The target is the ATP-dependent Clp protease adapter protein ClpS from an unclassified Picosynechococcus: MSTGVIEKRSAATVRKPAPRYRVLLHNDDFNPMEHVVQTLIQTVAGLTQPQAVSIMMEAHTNGLALVITCVQEHAEFYCETLKSHGLSSTIEPDD

The starting binder is an antibody Fv: VH: EVQLVESGGVLVKPGGSLKLSCAASGFTFSKFWMSWVRQTPEKRLEWVATIDKNGKKIYYTDDVKGRFTVSRDNARNNLFLQMSHLRSEDTGIYYCSRTELLYGKDFWGRGTTLTVSS VL: DIQMTQSPTSLSVSVGETVTITCRISENKNGLVAWYQQKEGKSPQLLVYADDYLADGVPSRFSGSGSGTQYSLKINSLQSEDFGNYYCQHSFYWPFTFGGGTKVEIK

Backbone model:
Amino acid sequence: MSTGVIEKRSAATVRKPAPRYRVLLHNDDFNPMEHVVQTLIQTVAGLTQPQAVSIMMEAHTNGLALVITCVQEHAEFYCETLKSHGLSSTIEPDD
Amino acid sequence: EVQLVESGGVLVKPGGSLKLSCAASGFTFSKFWMSWVRQTPEKRLEWVATIDKNGKKIYYTDDVKGRFTVSRDNARNNLFLQMSHLRSEDTGIYYCSRTELLYGKDFWGRGTTLTVSS
Amino acid sequence: DIQMTQSPTSLSVSVGETVTITCRISENKNGLVAWYQQKEGKSPQLLVYADDYLADGVPSRFSGSGSGTQYSLKINSLQSEDFGNYYCQHSFYWPFTFGGGTKVEIK
């Protein structure tokens, strides 16, 4: 990594035609595993059970897990849907 | 510390009704899903019901659907199990449990004993 | 409903032996299997969750394994405090069914 690469440039001005966002699942002390996994599968199209379990366990062990990277409108929808089911979620730009 | 104390188990005749209670303390009750699990005299464990933090999502094992109603009072930190049309097969120790399997922890009360017998 | 077939029903073993208890799930649903220990007069206590994750404070001589329809709990070098009843539980689809139990007793 060069020293200049850490400063993120806007994807719209440099390299990316449309910005992408990371949907994150945060650590959750309150919901059963089944609820977390089922909510992930039902919310995020194409997410398999093994992937959902892996995401849940990563959030459990590391405090944070990447759910999916997608365009902003989809990321906002996924994040709000996860939160509406009682999970803790945020989004952030994918560089 | 987390404490769960069940009460209300007694001898009841078949067809009778009974309400079990679980008093919770040592944690923010309103943030957790809660469950009832029973143990038969033969030592078999049977999950009975689970209720989410708001009482909006409720799941029952099939053989209690229509006879048992789980509820919670978040203001008073109580979980309830209203039972009707009791059968001898409902005899057992009823445990209140805080559902928190994600972090490798669970908390169970000591149980209350229900006997359904003529 | 998913059925959990647990075996053996009982074991008679000595301290220091290795014990394996198995559960078969009636449908190939890739269950999240939990294992519980219950000592006489006490409520059940979680040992293993999500197939192979140890619960807090559980000694490393306990381990869970399995996939598909076959799951196992292994106790390496069994200690005197490990005698009691053991239960598997399927915990991915409602309803969450338990296995019939395995009594582990001193030989």

Residues are numbered sequentially along each chain. The site combines a loop on the target, Asp28 to Pro32, with helical surface that includes Met33, Glu34, His35, Val37, Gln49, Met56, Met57 and His60. The heavy chain mainly meets the loop, and the light chain lies over the helices. Every structure here, and every verdict on whether binding rises, falls or holds, comes from computation rather than measurement. Each trial is compared with the parent, the best design so far.

What happens with heavy-chain Trp33→Ala + Tyr103→Lys + light-chain Phe92→Ala + Phe96→Trp? In the heavy chain, Trp33 hydrogen-bonds to target Asn31 and rests on Pro32 and His35, while Tyr103 hydrogen-bonds to target Asn27 and the Asp28 backbone and touches Asp29 and His60. Light-chain Phe92 covers target Val37 and Gln49, and Phe96 meets Glu34. Predicted affinity decreases, and the variant cannot be placed reliably. Losing several aromatic contacts may be responsible, but no single substitution can be blamed.

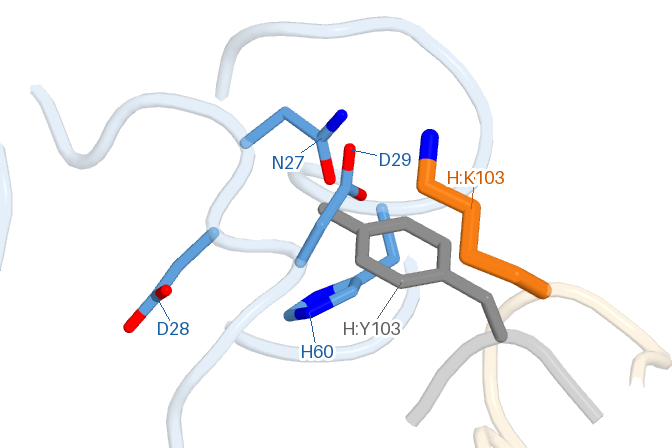
Heavy-chain Tyr103→Lys near target Asn27, Asp28, Asp29 and His60, with the old side chain gray, the new one orange and target residues blue. Throughout, dashed lines are the polar contacts of just the one model drawn; some don't hold up in repeat predictions, and the text doesn't count them.

How does light-chain Phe96→Tyr fare, adding a hydroxyl to the CDR-L3 ring beside target Glu34? It ranks about level with the parent, which is kept. The pose is uncertain, so there is no evidence that the hydroxyl finds a partner.

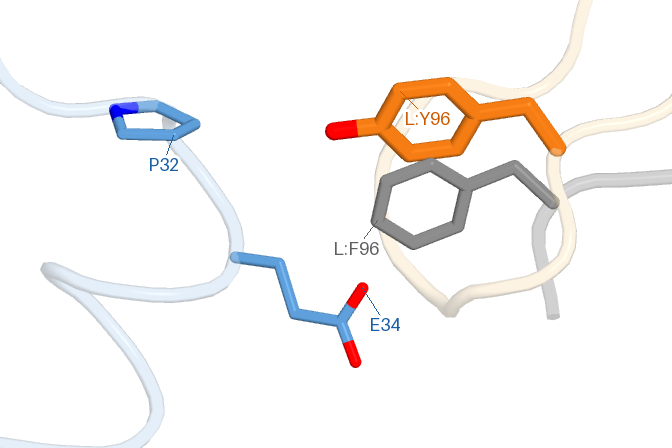
Light-chain Phe96→Tyr with target Pro32 and Glu34.

Can a smaller ring, heavy-chain Trp33→Phe, stand in for the CDR-H1 indole at target Asn31, Pro32 and His35? The modelled interaction gets weaker. No dependable structure emerges, but phenylalanine offers less surface and no hydrogen-bond donor, and either loss could matter.

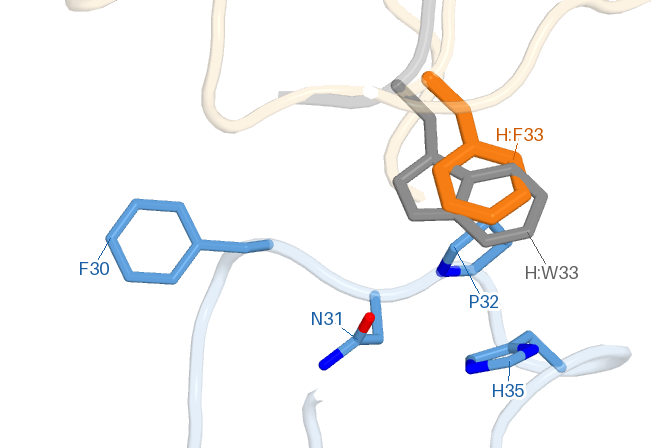
Heavy-chain Trp33→Phe with target Phe30, Asn31, Pro32 and His35.

What about heavy-chain Trp33→Leu + Leu101→Tyr + Tyr103→Asn + light-chain Tyr53→Trp? Heavy-chain Trp33 and Tyr103 both engage the target loop, Leu101 grazes target Met33, and light-chain Tyr53 lies against target Met57. The calculation disfavors the set and leaves its placement unresolved. Replacing the indole again could contribute, though the other substitutions confound that reading.

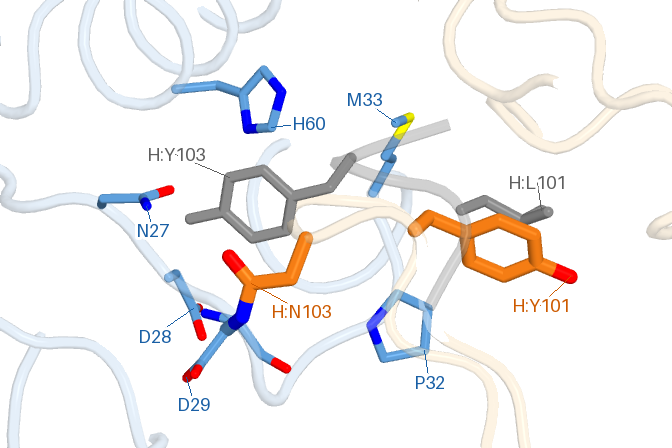
Heavy-chain Tyr103→Asn + Leu101→Tyr with target Asn27, Asp28, Asp29, Pro32, Met33 and His60.

What does heavy-chain Phe32→Leu do, where the CDR-H1 ring sits against target Phe30? Predicted affinity increases, and this variant becomes the parent. Leucine keeps the Phe30 contact, while heavy-chain Thr99 loses its contact with target Pro32. A branched hydrophobic side chain may fit the target's ring more comfortably, although the contacts alone do not explain the gain.

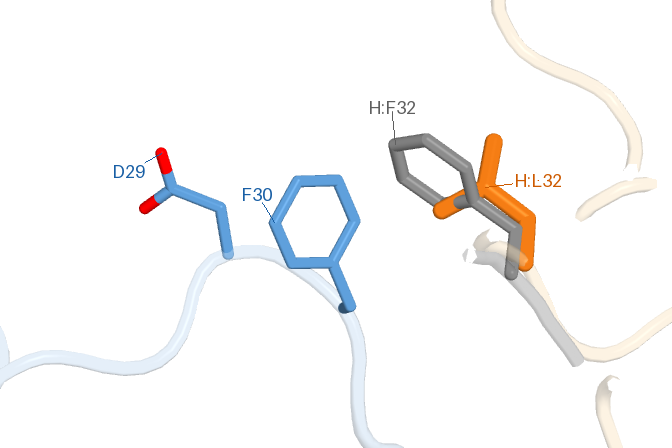
Heavy-chain Phe32→Leu with target Asp29 and Phe30.

Where does heavy-chain Leu32→Phe + Tyr103→Arg + light-chain Tyr93→Ser + Trp94→Tyr lead? Heavy-chain Leu32 touches target Phe30, and Tyr103 hydrogen-bonds along target Asn27 to Asp29. Light-chain Tyr93 brushes target Gln38 and Gln49, and Trp94 hydrogen-bonds to Glu34. Predicted affinity is essentially unchanged, so the parent stays.

The restored heavy-chain Phe32 still meets target Phe30, Arg103 rests on Asp29, and Leu101 gains contacts with Asp28, Asn31 and Val36. Light-chain Ser93 makes no lasting contact, Tyr94 only skims target Glu34, and Leu32 leaves Val53. Gains and losses may cancel.

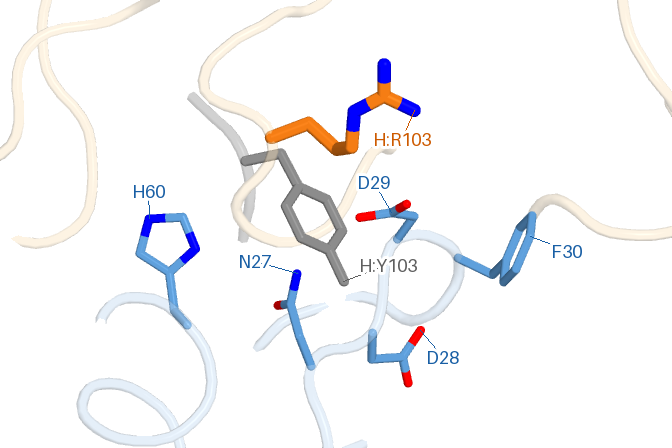
Heavy-chain Tyr103→Arg with target Asn27, Asp28, Asp29, Phe30 and His60.

How does the site respond to heavy-chain Trp33→Glu + Lys57→Tyr + light-chain Gly31→Gln + Tyr53→Trp? Heavy-chain Trp33 and Lys57 both touch target His35, light-chain Tyr53 meets target Met57, and Gly31 has no persistent partner. The modelled interaction gets much weaker, with no trustworthy pose. Trading the indole for a carboxylate near an already acidic stretch of the target is one plausible cause.

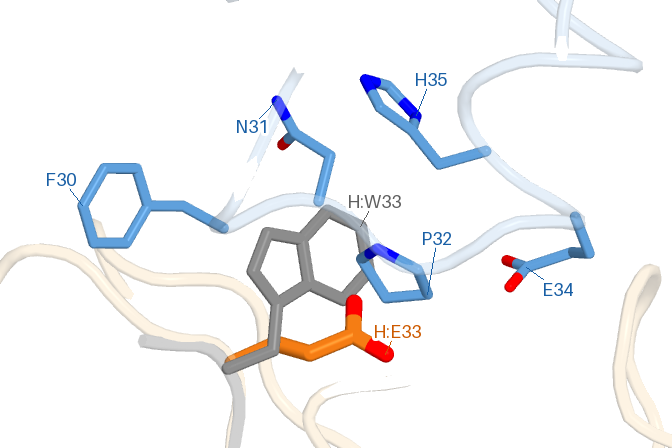
Heavy-chain Trp33→Glu, laid onto the earlier design's pose, with target Phe30, Asn31, Pro32, Glu34 and His35.

Does light-chain Trp94→Ser preserve what this CDR-L3 tryptophan supplies, both packing and a hydrogen bond at target Glu34? The variant ranks lower, and its geometry is uncertain. Serine can donate a hydrogen bond, but it is probably too short to reach the glutamate or cover it as a ring does.

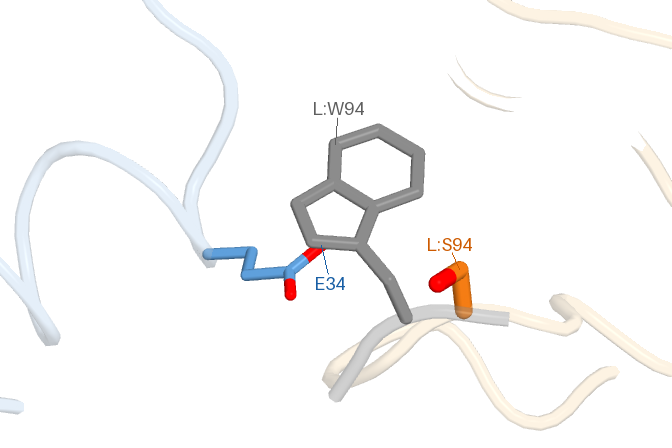
Light-chain Trp94→Ser with target Glu34.

What follows from heavy-chain Tyr103→Thr alone, given that this CDR-H3 tyrosine spans target Asn27 to Asp29 and His60? Predicted affinity decreases sharply, and no binding mode is settled. Lost reach may contribute, but the arginine variant holds level with few of those contacts. Threonine's branching next to the backbone might also distort CDR-H3.

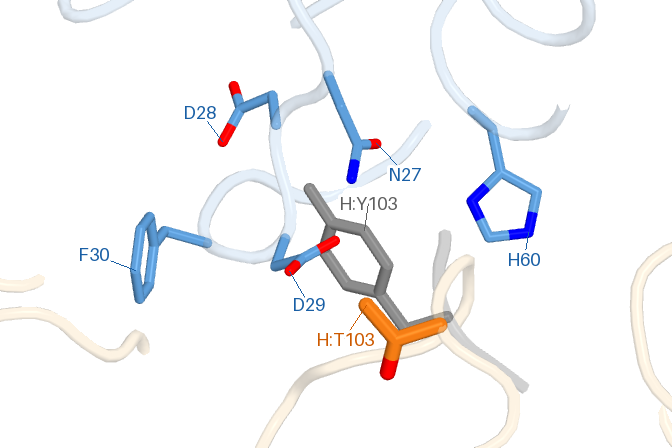
Heavy-chain Tyr103→Thr with target Asn27, Asp28, Asp29, Phe30 and His60.

And heavy-chain Leu102→Phe + light-chain Asn30→Leu + Tyr53→Leu + Ser91→Gln? Heavy-chain Leu102 nestles among target Asp28, Met33, Met56 and His60. Light-chain Asn30 makes a backbone hydrogen bond with target Gln49, Tyr53 touches Met57, and Ser91 lightly contacts Glu34. The combination is strongly disfavored by the calculation. Without a reliable structure, crowding by the new phenylalanine and loss of the tyrosine ring remain only candidate explanations.

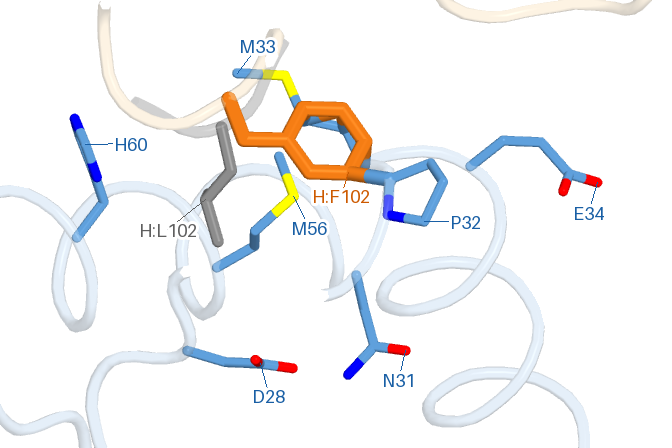
Heavy-chain Leu102→Phe with target Asp28, Asn31, Pro32, Met33, Glu34, Met56 and His60.

What comes of heavy-chain Lys31→Met + Leu32→Arg + Leu101→Phe + light-chain Phe96→Trp? Heavy-chain Lys31 and Leu32 both contact target Phe30, Leu101 contacts target Met33, and light-chain Phe96 lies against target Glu34. This design ranks far lower and has no convincing pose. It puts a charge beside Phe30 and enlarges other interface residues, any of which might spoil the fit.

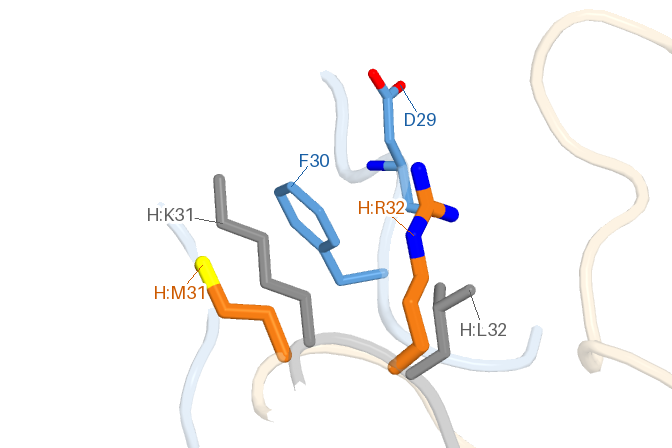
Heavy-chain Leu32→Arg + Lys31→Met with target Asp29 and Phe30.

What is the effect of light-chain Tyr53→Thr, at the CDR-L2 position that covers target Met57? The modelled interaction weakens. The structure is in doubt, but methionine often packs well against aromatic faces, and a short threonine probably cannot replace that surface.

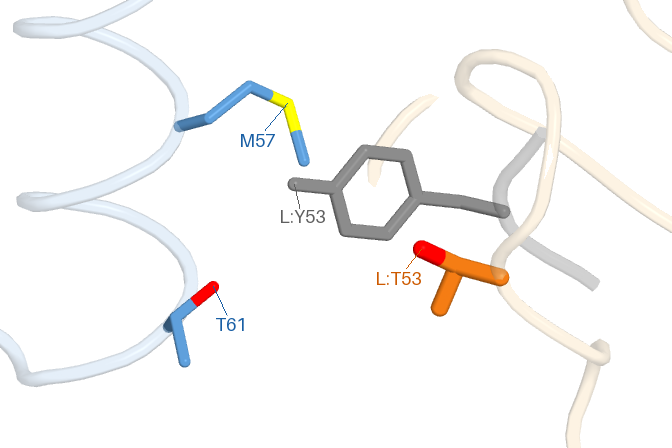
Light-chain Tyr53→Thr with target Met57 and Thr61.

How does light-chain Tyr93→Ser behave by itself, when the tyrosine makes only glancing contact with target Gln38 and Gln49? The calculation favors it, and it joins heavy-chain Leu32 in the new parent. Serine just brushes target Glu34, while light-chain Leu32 gains a contact with target Val37. Removing a bulky, little-used ring may let neighboring residues settle closer to the helix.

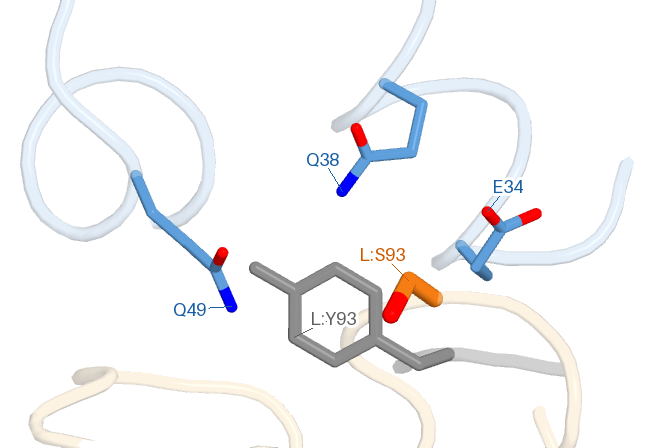
Light-chain Tyr93→Ser with target Glu34, Gln38 and Gln49.

What if the substitution is heavy-chain Trp33→Ser, with the indole in this parent resting on target Pro32 and His35? Predicted affinity decreases. The pose shifts: serine hydrogen-bonds to target Asp29, and heavy-chain Thr50, Asp52 and Lys57 take over target Phe30 from Lys31 and Leu32. Light-chain Asn30 also loses its backbone bond with target Gln49. The new polar contacts apparently do not make up for the indole's broad packing.

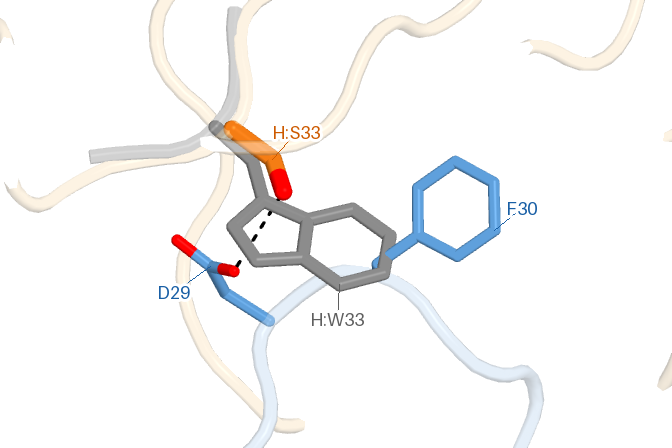
Heavy-chain Trp33→Ser, with the old binder laid onto the new pose, near target Asp29 and Phe30.

Does heavy-chain Lys57→Ile matter, when this CDR-H2 lysine now only skims target His35 and His85? Predicted affinity holds roughly steady, and the parent is retained. Isoleucine finds no consistent partner, and light-chain Leu32 loses target Val37. Heavy-chain position 57 seems peripheral.

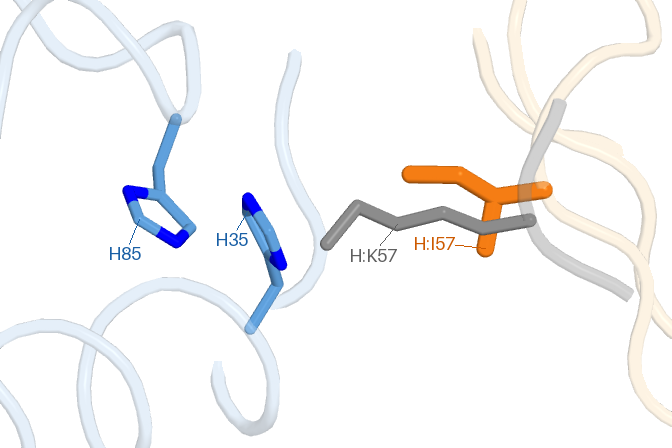
Heavy-chain Lys57→Ile with target His35 and His85.

Can heavy-chain Trp33→Leu alone offer a hydrophobic surface to target Pro32 and His35, where the indole sits? The modelled interaction becomes far weaker, and the variant cannot be positioned with confidence. Together with the phenylalanine and serine results, this suggests that the site needs the large, flat indole and that hydrophobicity is not enough.

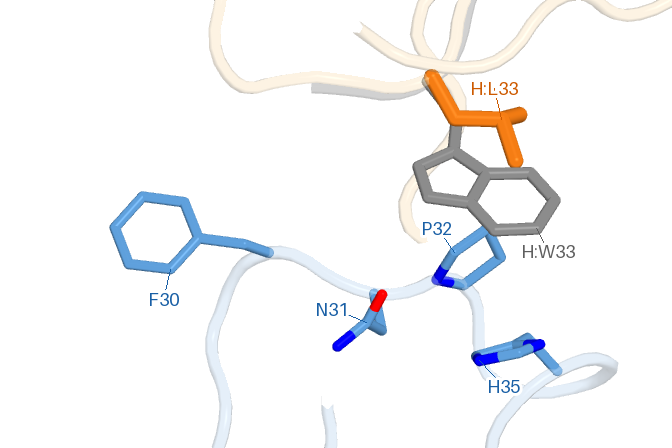
Heavy-chain Trp33→Leu, laid onto the earlier design's pose, with target Phe30, Asn31, Pro32 and His35.

What results from heavy-chain Tyr103→Gly + light-chain Asn30→Tyr + Phe92→Leu + Trp94→Tyr? In this parent, heavy-chain Tyr103 lies against target Met33, Met56, Met57 and His60. Light-chain Asn30 has a backbone bond with target Gln49 and touches Pro50, Phe92 has a backbone bond with Gln38 and touches Gln49, and Trp94 hydrogen-bonds to Glu34. Predicted affinity increases greatly, and all four substitutions are kept.

Heavy-chain Gly103 only grazes target His60, but Leu102 gains Met57 and His60, and Glu100 forms a backbone-to-backbone hydrogen bond with Met33. Light-chain Leu92 covers target Val37 and Gln49, Tyr94 rests on Glu34, Tyr30 skims Gln49, and Leu32 leaves Val37. Glycine may give CDR-H3 room and flexibility that threonine cannot, though no trial isolates its share of the gain.

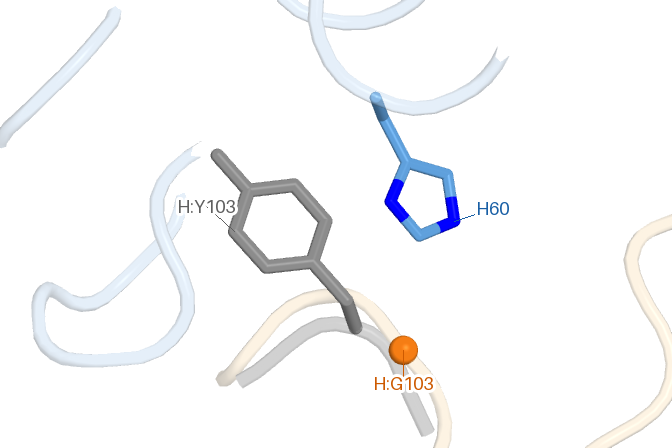
Heavy-chain Tyr103→Gly, with the old binder laid onto the new pose, near target His60.

This design is the overall best. It carries heavy-chain Phe32→Leu + Tyr103→Gly + light-chain Asn30→Tyr + Phe92→Leu + Tyr93→Ser + Trp94→Tyr and ranks far above the start, with moderate confidence in its predicted interface.

Its sequence is: VH: EVQLVESGGVLVKPGGSLKLSCAASGFTFSKLWMSWVRQTPEKRLEWVATIDKNGKKIYYTDDVKGRFTVSRDNARNNLFLQMSHLRSEDTGIYYCSRTELLGGKDFWGRGTTLTVSS VL: DIQMTQSPTSLSVSVGETVTITCRISENKYGLVAWYQQKEGKSPQLLVYADDYLADGVPSRFSGSGSGTQYSLKINSLQSEDFGNYYCQHSLSYPFTFGGGTKVEIK

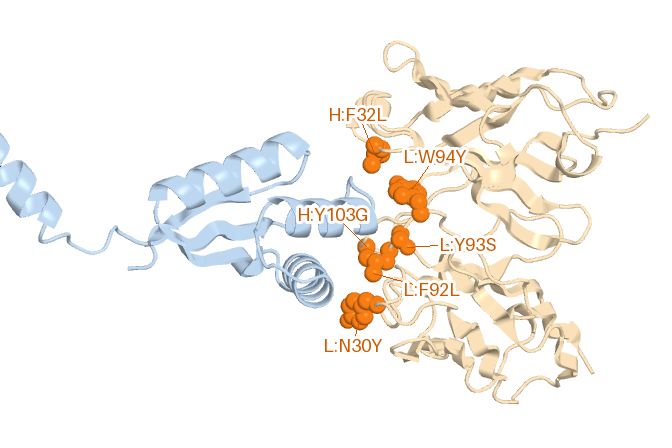
The whole final complex, with the target pale blue, the binder pale orange and side chains that differ from the start as orange spheres.

So what does ClpS want from a binder? At the target loop, the predictions favor tryptophan at heavy-chain position 33, against Asn31, Pro32 and His35, and leucine at heavy-chain position 32, against Phe30. In the best model, heavy-chain Lys31 and Leu101 also flank target Phe30, and Lys105 forms a salt bridge with target Asp29.

On the helices, the favored design covers target Met33, Met56 and Met57 with nonpolar side chains, chiefly heavy-chain Leu102 and light-chain Leu32 and Tyr53, while light-chain Tyr49 hydrogen-bonds to target His60. In CDR-L3, it has leucine at 92 over target Val37 and Gln49, a small serine at 93, and aromatic rings at 94 and 96 beside target Glu34. Glycine at heavy-chain 103 is supported only together with its accompanying substitutions.

The predictions argue against replacing heavy-chain Trp33, putting threonine at heavy-chain 103, or cutting the light-chain rings at 53 and 94 down to small polar residues. Added bulk at heavy-chain 101 or 102 is also suspect, though it appears only in combinations.